The starting design is an antibody Fv set against bacterial thioredoxin. All structures and outcomes described here are computed, and none has been measured.

Target sequence: MAAQITDATFEASVLKSAIPVLIDFWAPWCGPCRAMGPVIDELAAEYEGKVLIVKMNVDDNPATPSKYGIRAIPTLILFKNGEVVEQVTGAVSKSSIKDMIAQKALG

Starting design: VH: QVQLPESGPRLVKPSETLSLTCSVSGESISNVKSYWTWIRQHPGKGLEWIGNIQSSGLTNYSPSLKTRLTISIDTSKNQFYLRLNSATAADTAVYYCARERYIPHGGSYYLPLMDVWGQGTTVTVSS VL: DIVMTQSPLSLPVTPGEPASISCRSSQSSVGLLGNRDADWYLQKPGQSPQLLIYLTSNRASGVPDRFSGSGSGTYFTLKISRVEAEDVGVYYCMQLLQTTATFGQGTKVEIK

This is the structural model for those sequences.
């Protein structure tokens, strides 16, 4: 299961991470967000130790989404060495996310 | 449809609490996709966002007002409220309530819009 | 914090002619993907603000097609193809991020 992170834990978990981090910005009432949730959980297990894959609830954590210019949800942001390397708006397929990780995080 | 009339005292004495009510009609205030918002406009100046509240009680406040500001909600009355403590002349403004609402887009995501505004109510802080 | 800067702040117009208003969002130190969208509001004299354009280029319901929006990155433009007398008022650009709103200073459009 992908871990939940907060505004308070973002720096330590994401910016200071030794490996790439993929963040799923979501909300409980958001149908497309909930539909993507299981895909994110599968990827978190598949990439354990290679890419840290986490979720952030935007209702409870407004600061990080605002800082990174997020208006719509779901949104995925991929970090490498504390920097944004990719951003995707809207629910996308598992294969699309895997391609992004291969090209932007691990390649 | 949706209407957001503001009400409350037009004159507030310095150091007293500025208190306003927004009555929501045409929609349930309990919609979890909606954030109920206060905005003000000082005389001869532009719009300033004050803060918002969701029916769960989750609030977001402007940093400049945070220490004096309380926004609250009463879902049984379909109303939300602004309290601004220790009022000064600088708080003289037209106060608006507004709706920030997440709407679906293309089946793949939601985005917020601020699409409905109240008519505004003028509050003067003066001795 | 985001700052929205509008230009011009005052725009005298002649009915029937085009008008253009620009808005720039400050680009805080976010990563490479700091793209923004902007919404536009019109506050007619004595009225509350009304939504004209959302997500940079989408007209709100009931807004005439003489209004259009465009932009990319941090730079946004509202255009009125042929100004009418009813278009006078103050135009605000705004960014709405995680339900927090930031408004520009406003552009006053008036008949010269």
């Amino acid at each position: 299961m992908a871990a939940q992170i907060t505004d308070a834990t973002f720096e330590a978990s994401v910016l200071k991470s030794a490996i790439p981090v993929l963040i799923d910005f979501w909300a409980p009432w958001c149908g497309p967000c909930r539909a993507m949730g299981p895909v994110i959980d599968e990827l978190a297990a598949e990439y354990e130790g290679k890419v840290l894959i986490v979720k952030m609830n935007v209702d409870d954590n407004p600061a990080t989404p605002s800082k990174y210019g997020i208006r719509a949800i779901p949104t995925l942001i991929l970090f490498k060495n504390g920097e944004v390397v990719e951003q995707v708006t809207g629910a996308v397929s598992k294969s699309s996310i895997k391609d992004m990780i291969a090209q932007k995080a691990l390649g | 449809q949706v209407q957001l009339p503001e009400s409350g005292p037009r004159l507030v004495k310095p150091s007293e609490t500025l208190s306003l009510t927004c009555s929501v009609s045409g929609e349930s205030i309990s919609n979890v996709k909606s954030y109920w918002t206060w905005i003000r406009q000082h005389p001869g100046k532009g719009l300033e966002w004050i803060g918002n509240i969701q029916s769960s009680g989750l609030t977001n406040y402007s940093p400049s007002l945070k220490t004096r500001l309380t926004i609250s909600i009463d879902t049984s009355k379909n109303q939300f409220y602004l309290r601004l403590n220790s009022a000064t002349a600088a708080d003289t403004a037209v106060y608006y309530c507004a709706r920030e609402r997440y709407i679906p887009h293309g089946g793949s995501y939601y985005l917020p819009l601020m699409d409905v505004w109240g008519q505004g109510t003028t509050v003067t802080v003066s001795s | 914090d985001i700052v929205m800067t509008q230009s011009p702040l005052s725009l005298p117009v002649t009915p029937g002619e085009p008008a253009s208003i620009s808005c720039r969002s400050s680009q805080s130190s976010v990563g490479l993907l700091g793209n923004r969208d902007a919404d536009w509001y019109l506050q007619k004299p004595g009225q509350s603000p009304q939504l004209l354009i959302y997500l940079t280029s989408n007209r709100a319901s009931g807004v005439p097609d003489r209004f259009s929006g465009s932009g990319s990155g941090t730079y946004f433009t509202l255009k009125i193809s042929r100004v009418e007398a009813e278009d006078v008022g103050v135009y605000y650009c705004m960014q709405l991020l995680q339900t927090t709103a930031t408004f520009g200073q406003g552009t006053k459009v008036e008949i010269k």

Numbering runs sequentially along each chain rather than following an antibody scheme. Heavy CDR3 lies across several target loops. Heavy Tyr110 rests on the target's Trp29, Cys30 and Pro32, while the backbone of heavy Ser108, Tyr110 and Pro112 hydrogen bonds to target Ala91, Ile73 and Arg71, respectively. Heavy CDR1 meets target Trp29 and Asp59. The light chain covers the neighboring surface, where light Asp39 forms a salt bridge with target Arg71.

## Step 1: heavy 110 and light 36

Heavy tyrosine 110 goes to phenylalanine, and light arginine 36, which lies against target Gly69, to glutamine. Predicted binding is about the same, so the starting design stays. Heavy Phe110 keeps the tyrosine's packing and backbone hydrogen bond, while light Gln36 has no lasting contact. Neither the hydroxyl nor the arginine's contact seems essential.

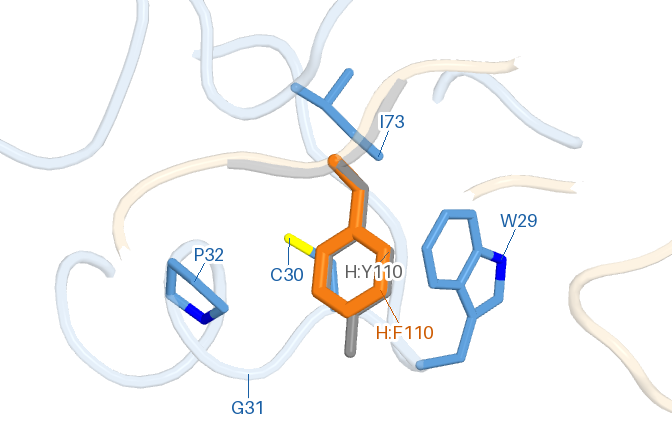
Heavy tyrosine 110 to phenylalanine beside target Trp29, Cys30, Pro32 and Ile73, with the old side chain gray, the new one orange and target residues blue. The close-ups each come from a single predicted structure, whose polar contacts are dashed; the text goes by what most predictions agree on, which may be fewer bonds.

## Step 2: heavy 112

The substitution is heavy proline 112 to glycine. The proline sits against target Arg71 and hydrogen bonds to it through the backbone. The calculation strongly disfavors the change and cannot place the antibody reliably. Glycine removes the ring and frees the backbone, probably costing both packing and loop shape.

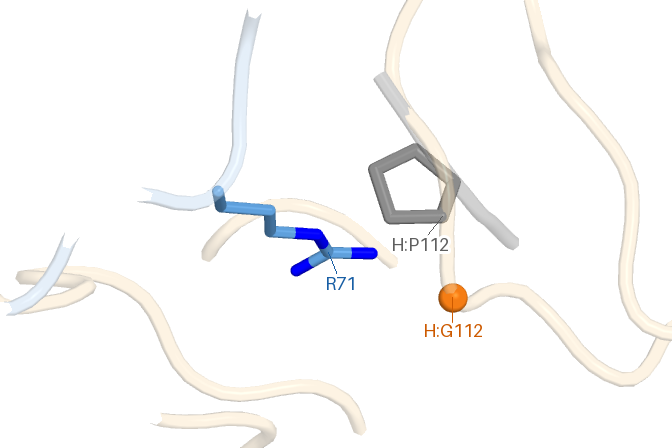
Heavy proline 112 to glycine, laid onto the earlier pose near target Arg71.

## Step 3: heavy 111 and light 30

Heavy leucine 111, which touches target Ala72, changes to tyrosine. Light valine 30, against the target's helical Lys67 and Tyr68, changes to alanine. Predicted binding is much weaker, with no dependable pose. Tyrosine may crowd its site, or alanine may leave a gap; the pair cannot tell us which.

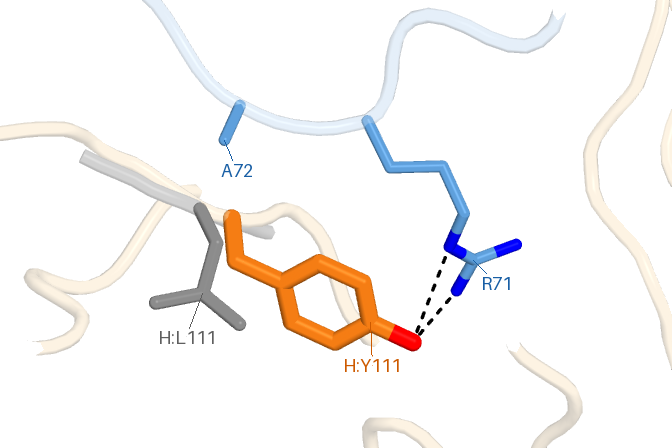
Heavy leucine 111 to tyrosine near target Arg71 and Ala72.

## Step 4: light 33 and 55

This step takes light leucine 33 to phenylalanine and light leucine 55 to aspartate. The first leucine lies on target Val84, Glu86 and Gln87, the second on target Arg71. Together the substitutions are expected to hurt badly, and the pose becomes uncertain. An acid near arginine sounds attractive, but it replaces nonpolar packing, and the larger ring at light 33 could equally be responsible.

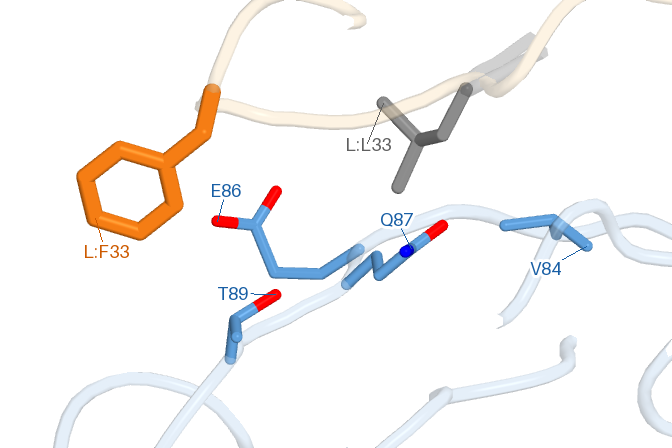
Light leucine 33 to phenylalanine, overlaid on the earlier pose by target Val84, Glu86, Gln87 and Thr89.

## Step 5: heavy 102 and 110

Heavy tyrosine 102, touching target Trp29 and Ile73, goes to phenylalanine. Heavy tyrosine 110, on target Trp29, Cys30 and Pro32, goes to tryptophan. This variant is heavily disfavored by the calculation, which finds no convincing arrangement. The lost hydroxyl at heavy 102, the added bulk at heavy 110, or both may be the cause.

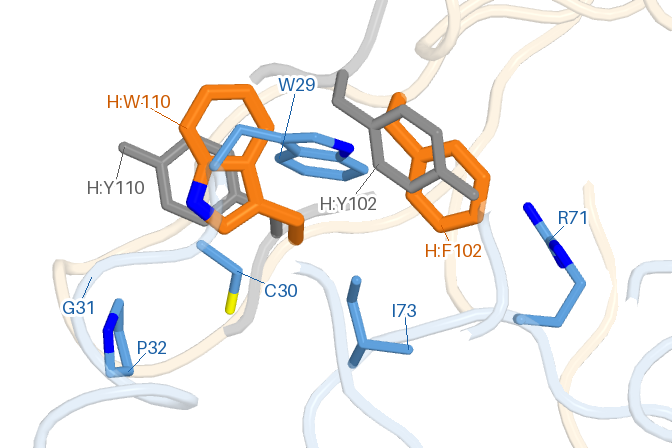
Heavy tyrosine 110 to tryptophan and tyrosine 102 to phenylalanine around target Trp29, Pro32, Arg71 and Ile73.

## Step 6: heavy 107 and 113

Heavy glycine 107 goes to serine, as does heavy leucine 113. They only graze target Pro32 and Arg71, respectively. Predicted binding hardly changes, and the starting design remains the best design so far.

Heavy Ser107 still brushes target Pro32 and heavy Ser113 loses touch, but the pose shifts. Heavy Glu100 gains a salt bridge with target Arg71, heavy Leu58 reaches target Pro62, and heavy Val32 moves from target Trp29 to Asp59. Hydrogen bonds from heavy Tyr35 and Pro112 disappear. The gains and losses may roughly cancel.

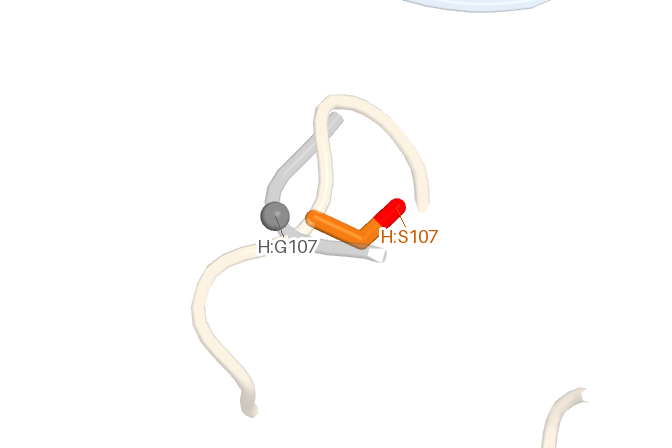
Heavy glycine 107 to serine, with no target residue close enough to draw.

## Step 7: light 32

Light leucine 32, in marginal contact with target Val84, changes to lysine. The calculation favors this variant, which becomes the best design so far and the basis for what follows. The lysine makes no persistent target contact, so the contacts do not explain the gain. A charged side chain may simply suit this fringe position better.

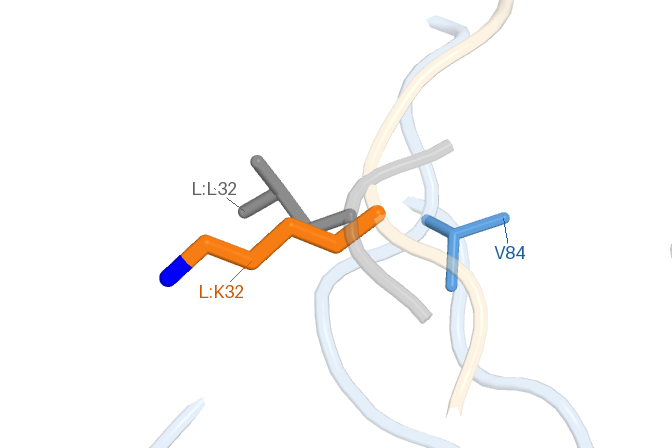
Light leucine 32 to lysine near target Val84.

## Step 8: heavy 102

Heavy tyrosine 102, now resting on target Trp29, goes to phenylalanine on its own. Predicted binding is far weaker than for the best design so far. The ring still meets target Trp29, so the contacts leave the loss unexplained. Only the hydroxyl is gone, suggesting that it matters here, perhaps by supporting the loop. This substitution alone could account for step 5.

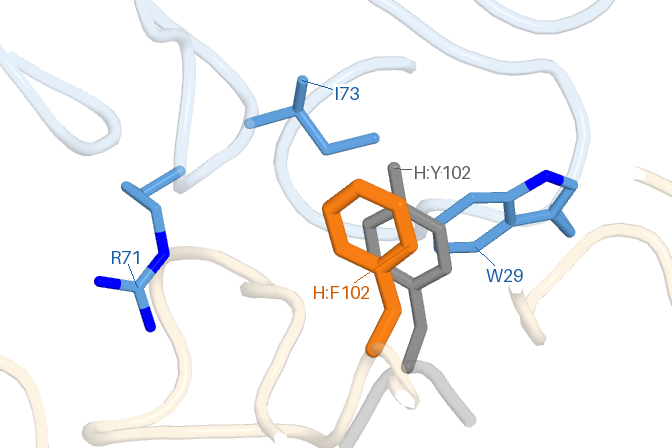
Heavy tyrosine 102 to phenylalanine with target Trp29, Arg71 and Ile73.

## Step 9: heavy 60 and light 39

Heavy asparagine 60, against target Pro62, changes to methionine, and light aspartate 39, the partner of target Arg71, to tyrosine. The pair is expected to hurt greatly, and no trustworthy pose emerges. Tyrosine cannot supply the salt bridge, a plausible cause, though the methionine may contribute.

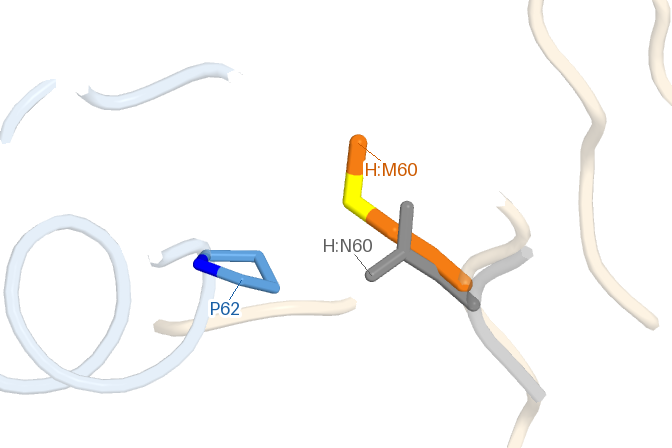
Heavy asparagine 60 to methionine, placed on the earlier pose beside target Pro62.

## Step 10: heavy 111

Heavy leucine 111, on target Ala72, goes to glutamate. Predicted binding falls sharply, and the antibody's placement is unresolved. Although target Arg71 is nearby, the leucine's partner is a methyl group, which probably offers a charge little compensation for leaving water.

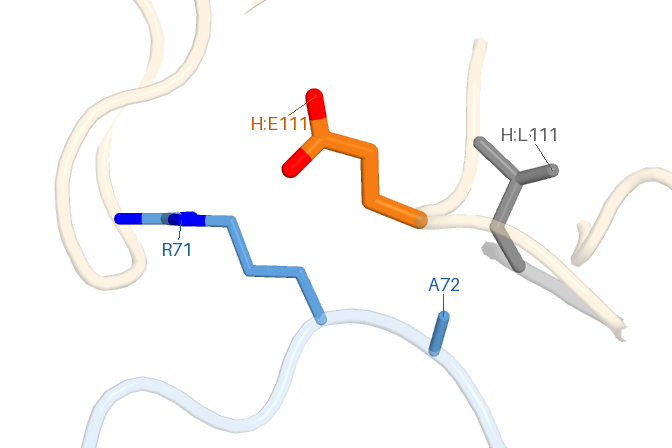
Heavy leucine 111 to glutamate by target Arg71 and Ala72.

## Step 11: heavy 111

Next comes heavy leucine 111 to aspartate, at the same contact with target Ala72. It is strongly disfavored by the calculation and has no reliable pose. With both acids and the tyrosine-containing pair faring poorly, this site appears to prefer a nonpolar side chain of moderate size.

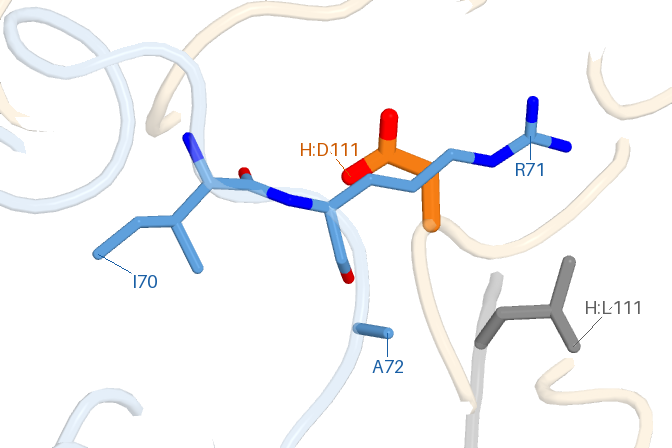
Heavy leucine 111 to aspartate, laid onto the earlier pose near target Ile70, Arg71 and Ala72.

## Step 12: heavy 102 and light 28

Heavy tyrosine 102, on target Trp29, goes to asparagine, and light serine 28, just brushing target Lys67, to valine. Much weaker binding is predicted, without a settled pose. The valine's share is unknown, but alongside step 8 this suggests that heavy 102 needs both tyrosine's ring and its hydroxyl.

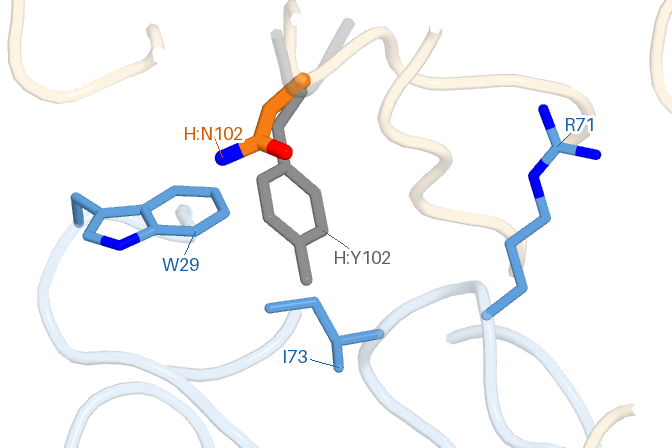
Heavy tyrosine 102 to asparagine, overlaid on the earlier pose with target Trp29, Arg71 and Ile73.

## Step 13: heavy 32 and 58

Heavy valine 32, against target Trp29, changes to proline. Heavy leucine 58, by now only skimming target Asp59 and Asp60, changes to arginine. The pair is expected to help and is carried forward with light Lys32.

Heavy Pro32 keeps the tryptophan contact, heavy Arg58 lies against target Asp59, and light Gln27 gains hydrogen bonds to the backbone of target Ser66 and Lys67. Arginine plausibly suits the acidic loop, and proline may stiffen CDR1, but neither can be credited alone.

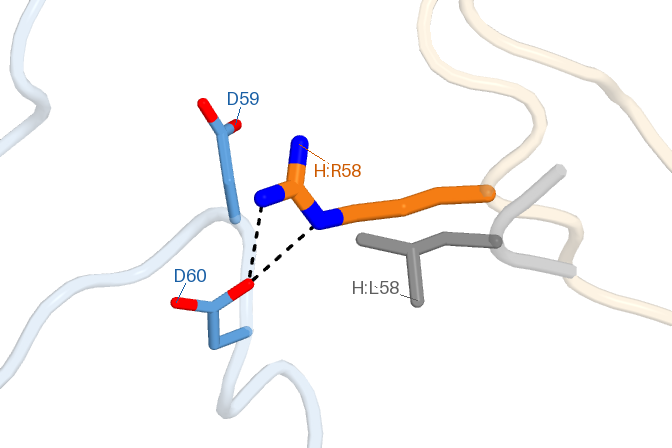
Heavy leucine 58 to arginine beside target Asp59 and Asp60.

## Step 14: heavy 35 and light 29

Heavy tyrosine 35, hydrogen bonded to target Asp59, goes to arginine. Light serine 29, with no regular target contact, goes to phenylalanine. Predicted binding is stronger, and both substitutions are kept.

Heavy Arg35 forms a salt bridge with target Asp59, and light Phe29 covers target Gly69. Heavy Tyr102 regains target Ile73, light Gln98 meets target Pro62, and light Thr99's backbone hydrogen bonds to target Ser66. Heavy Arg58's packing against target Asp59 and light Gln27's hydrogen bonds are lost. The charge pair and the ring on exposed backbone could each contribute.

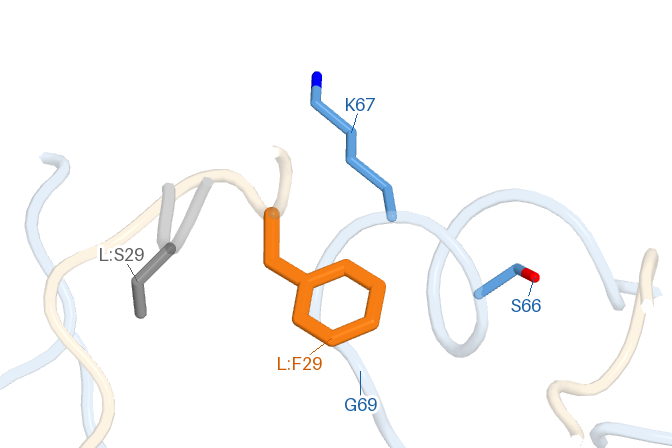
Light serine 29 to phenylalanine near target Ser66, Lys67 and Gly69.

## What the predictions favor

The best design overall comes from step 14 and carries heavy Pro32, Arg35 and Arg58 with light Phe29 and Lys32. Its interface is modelled with confidence, and its predicted binding is far stronger than the starting design's.

Final design: VH: QVQLPESGPRLVKPSETLSLTCSVSGESISNPKSRWTWIRQHPGKGLEWIGNIQSSGRTNYSPSLKTRLTISIDTSKNQFYLRLNSATAADTAVYYCARERYIPHGGSYYLPLMDVWGQGTTVTVSS VL: DIVMTQSPLSLPVTPGEPASISCRSSQSFVGKLGNRDADWYLQKPGQSPQLLIYLTSNRASGVPDRFSGSGSGTYFTLKISRVEAEDVGVYYCMQLLQTTATFGQGTKVEIK

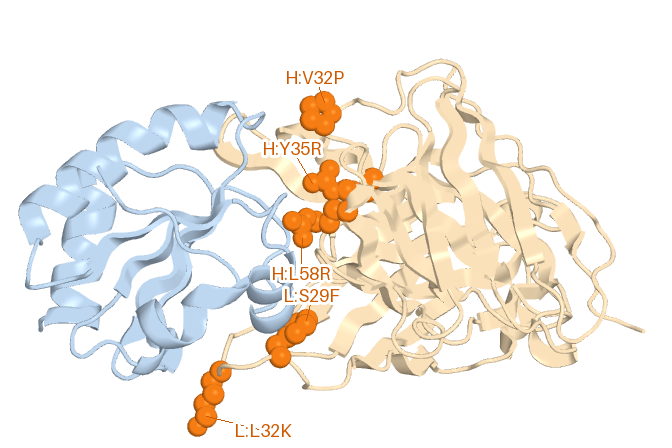
The final complex, with the target pale blue, the binder pale orange and side chains that differ from the start as orange spheres.

The predictions favor preserving the core of heavy CDR3 and its backbone hydrogen bonds to the target's loops. That means tyrosine at heavy 102 by target Trp29, a tyrosine-sized ring at heavy 110, leucine at heavy 111 on target Ala72, and proline at heavy 112 against target Arg71. Heavy Tyr109, never varied, covers target Ala72, Thr89 and Gly90.

Around this core, the favored design matches charges. Light Asp39 pairs with target Arg71 and heavy Arg35 with target Asp59, while heavy Arg58 hydrogen bonds to the backbone of target Asp59 and Asp60. Nonpolar side chains at light 29, 30 and 33 cover target Gly69, Tyr68 and Val84, and heavy Pro32 rests on target Trp29. Support for these choices comes from paired substitutions, so their individual value is less certain.

The predictions argue against acids at heavy 111, glycine at heavy 112 and removing the hydroxyl at heavy 102. More tentatively, they discourage added bulk at heavy 110, heavy 111 or light 33, and giving up the acid at light 39.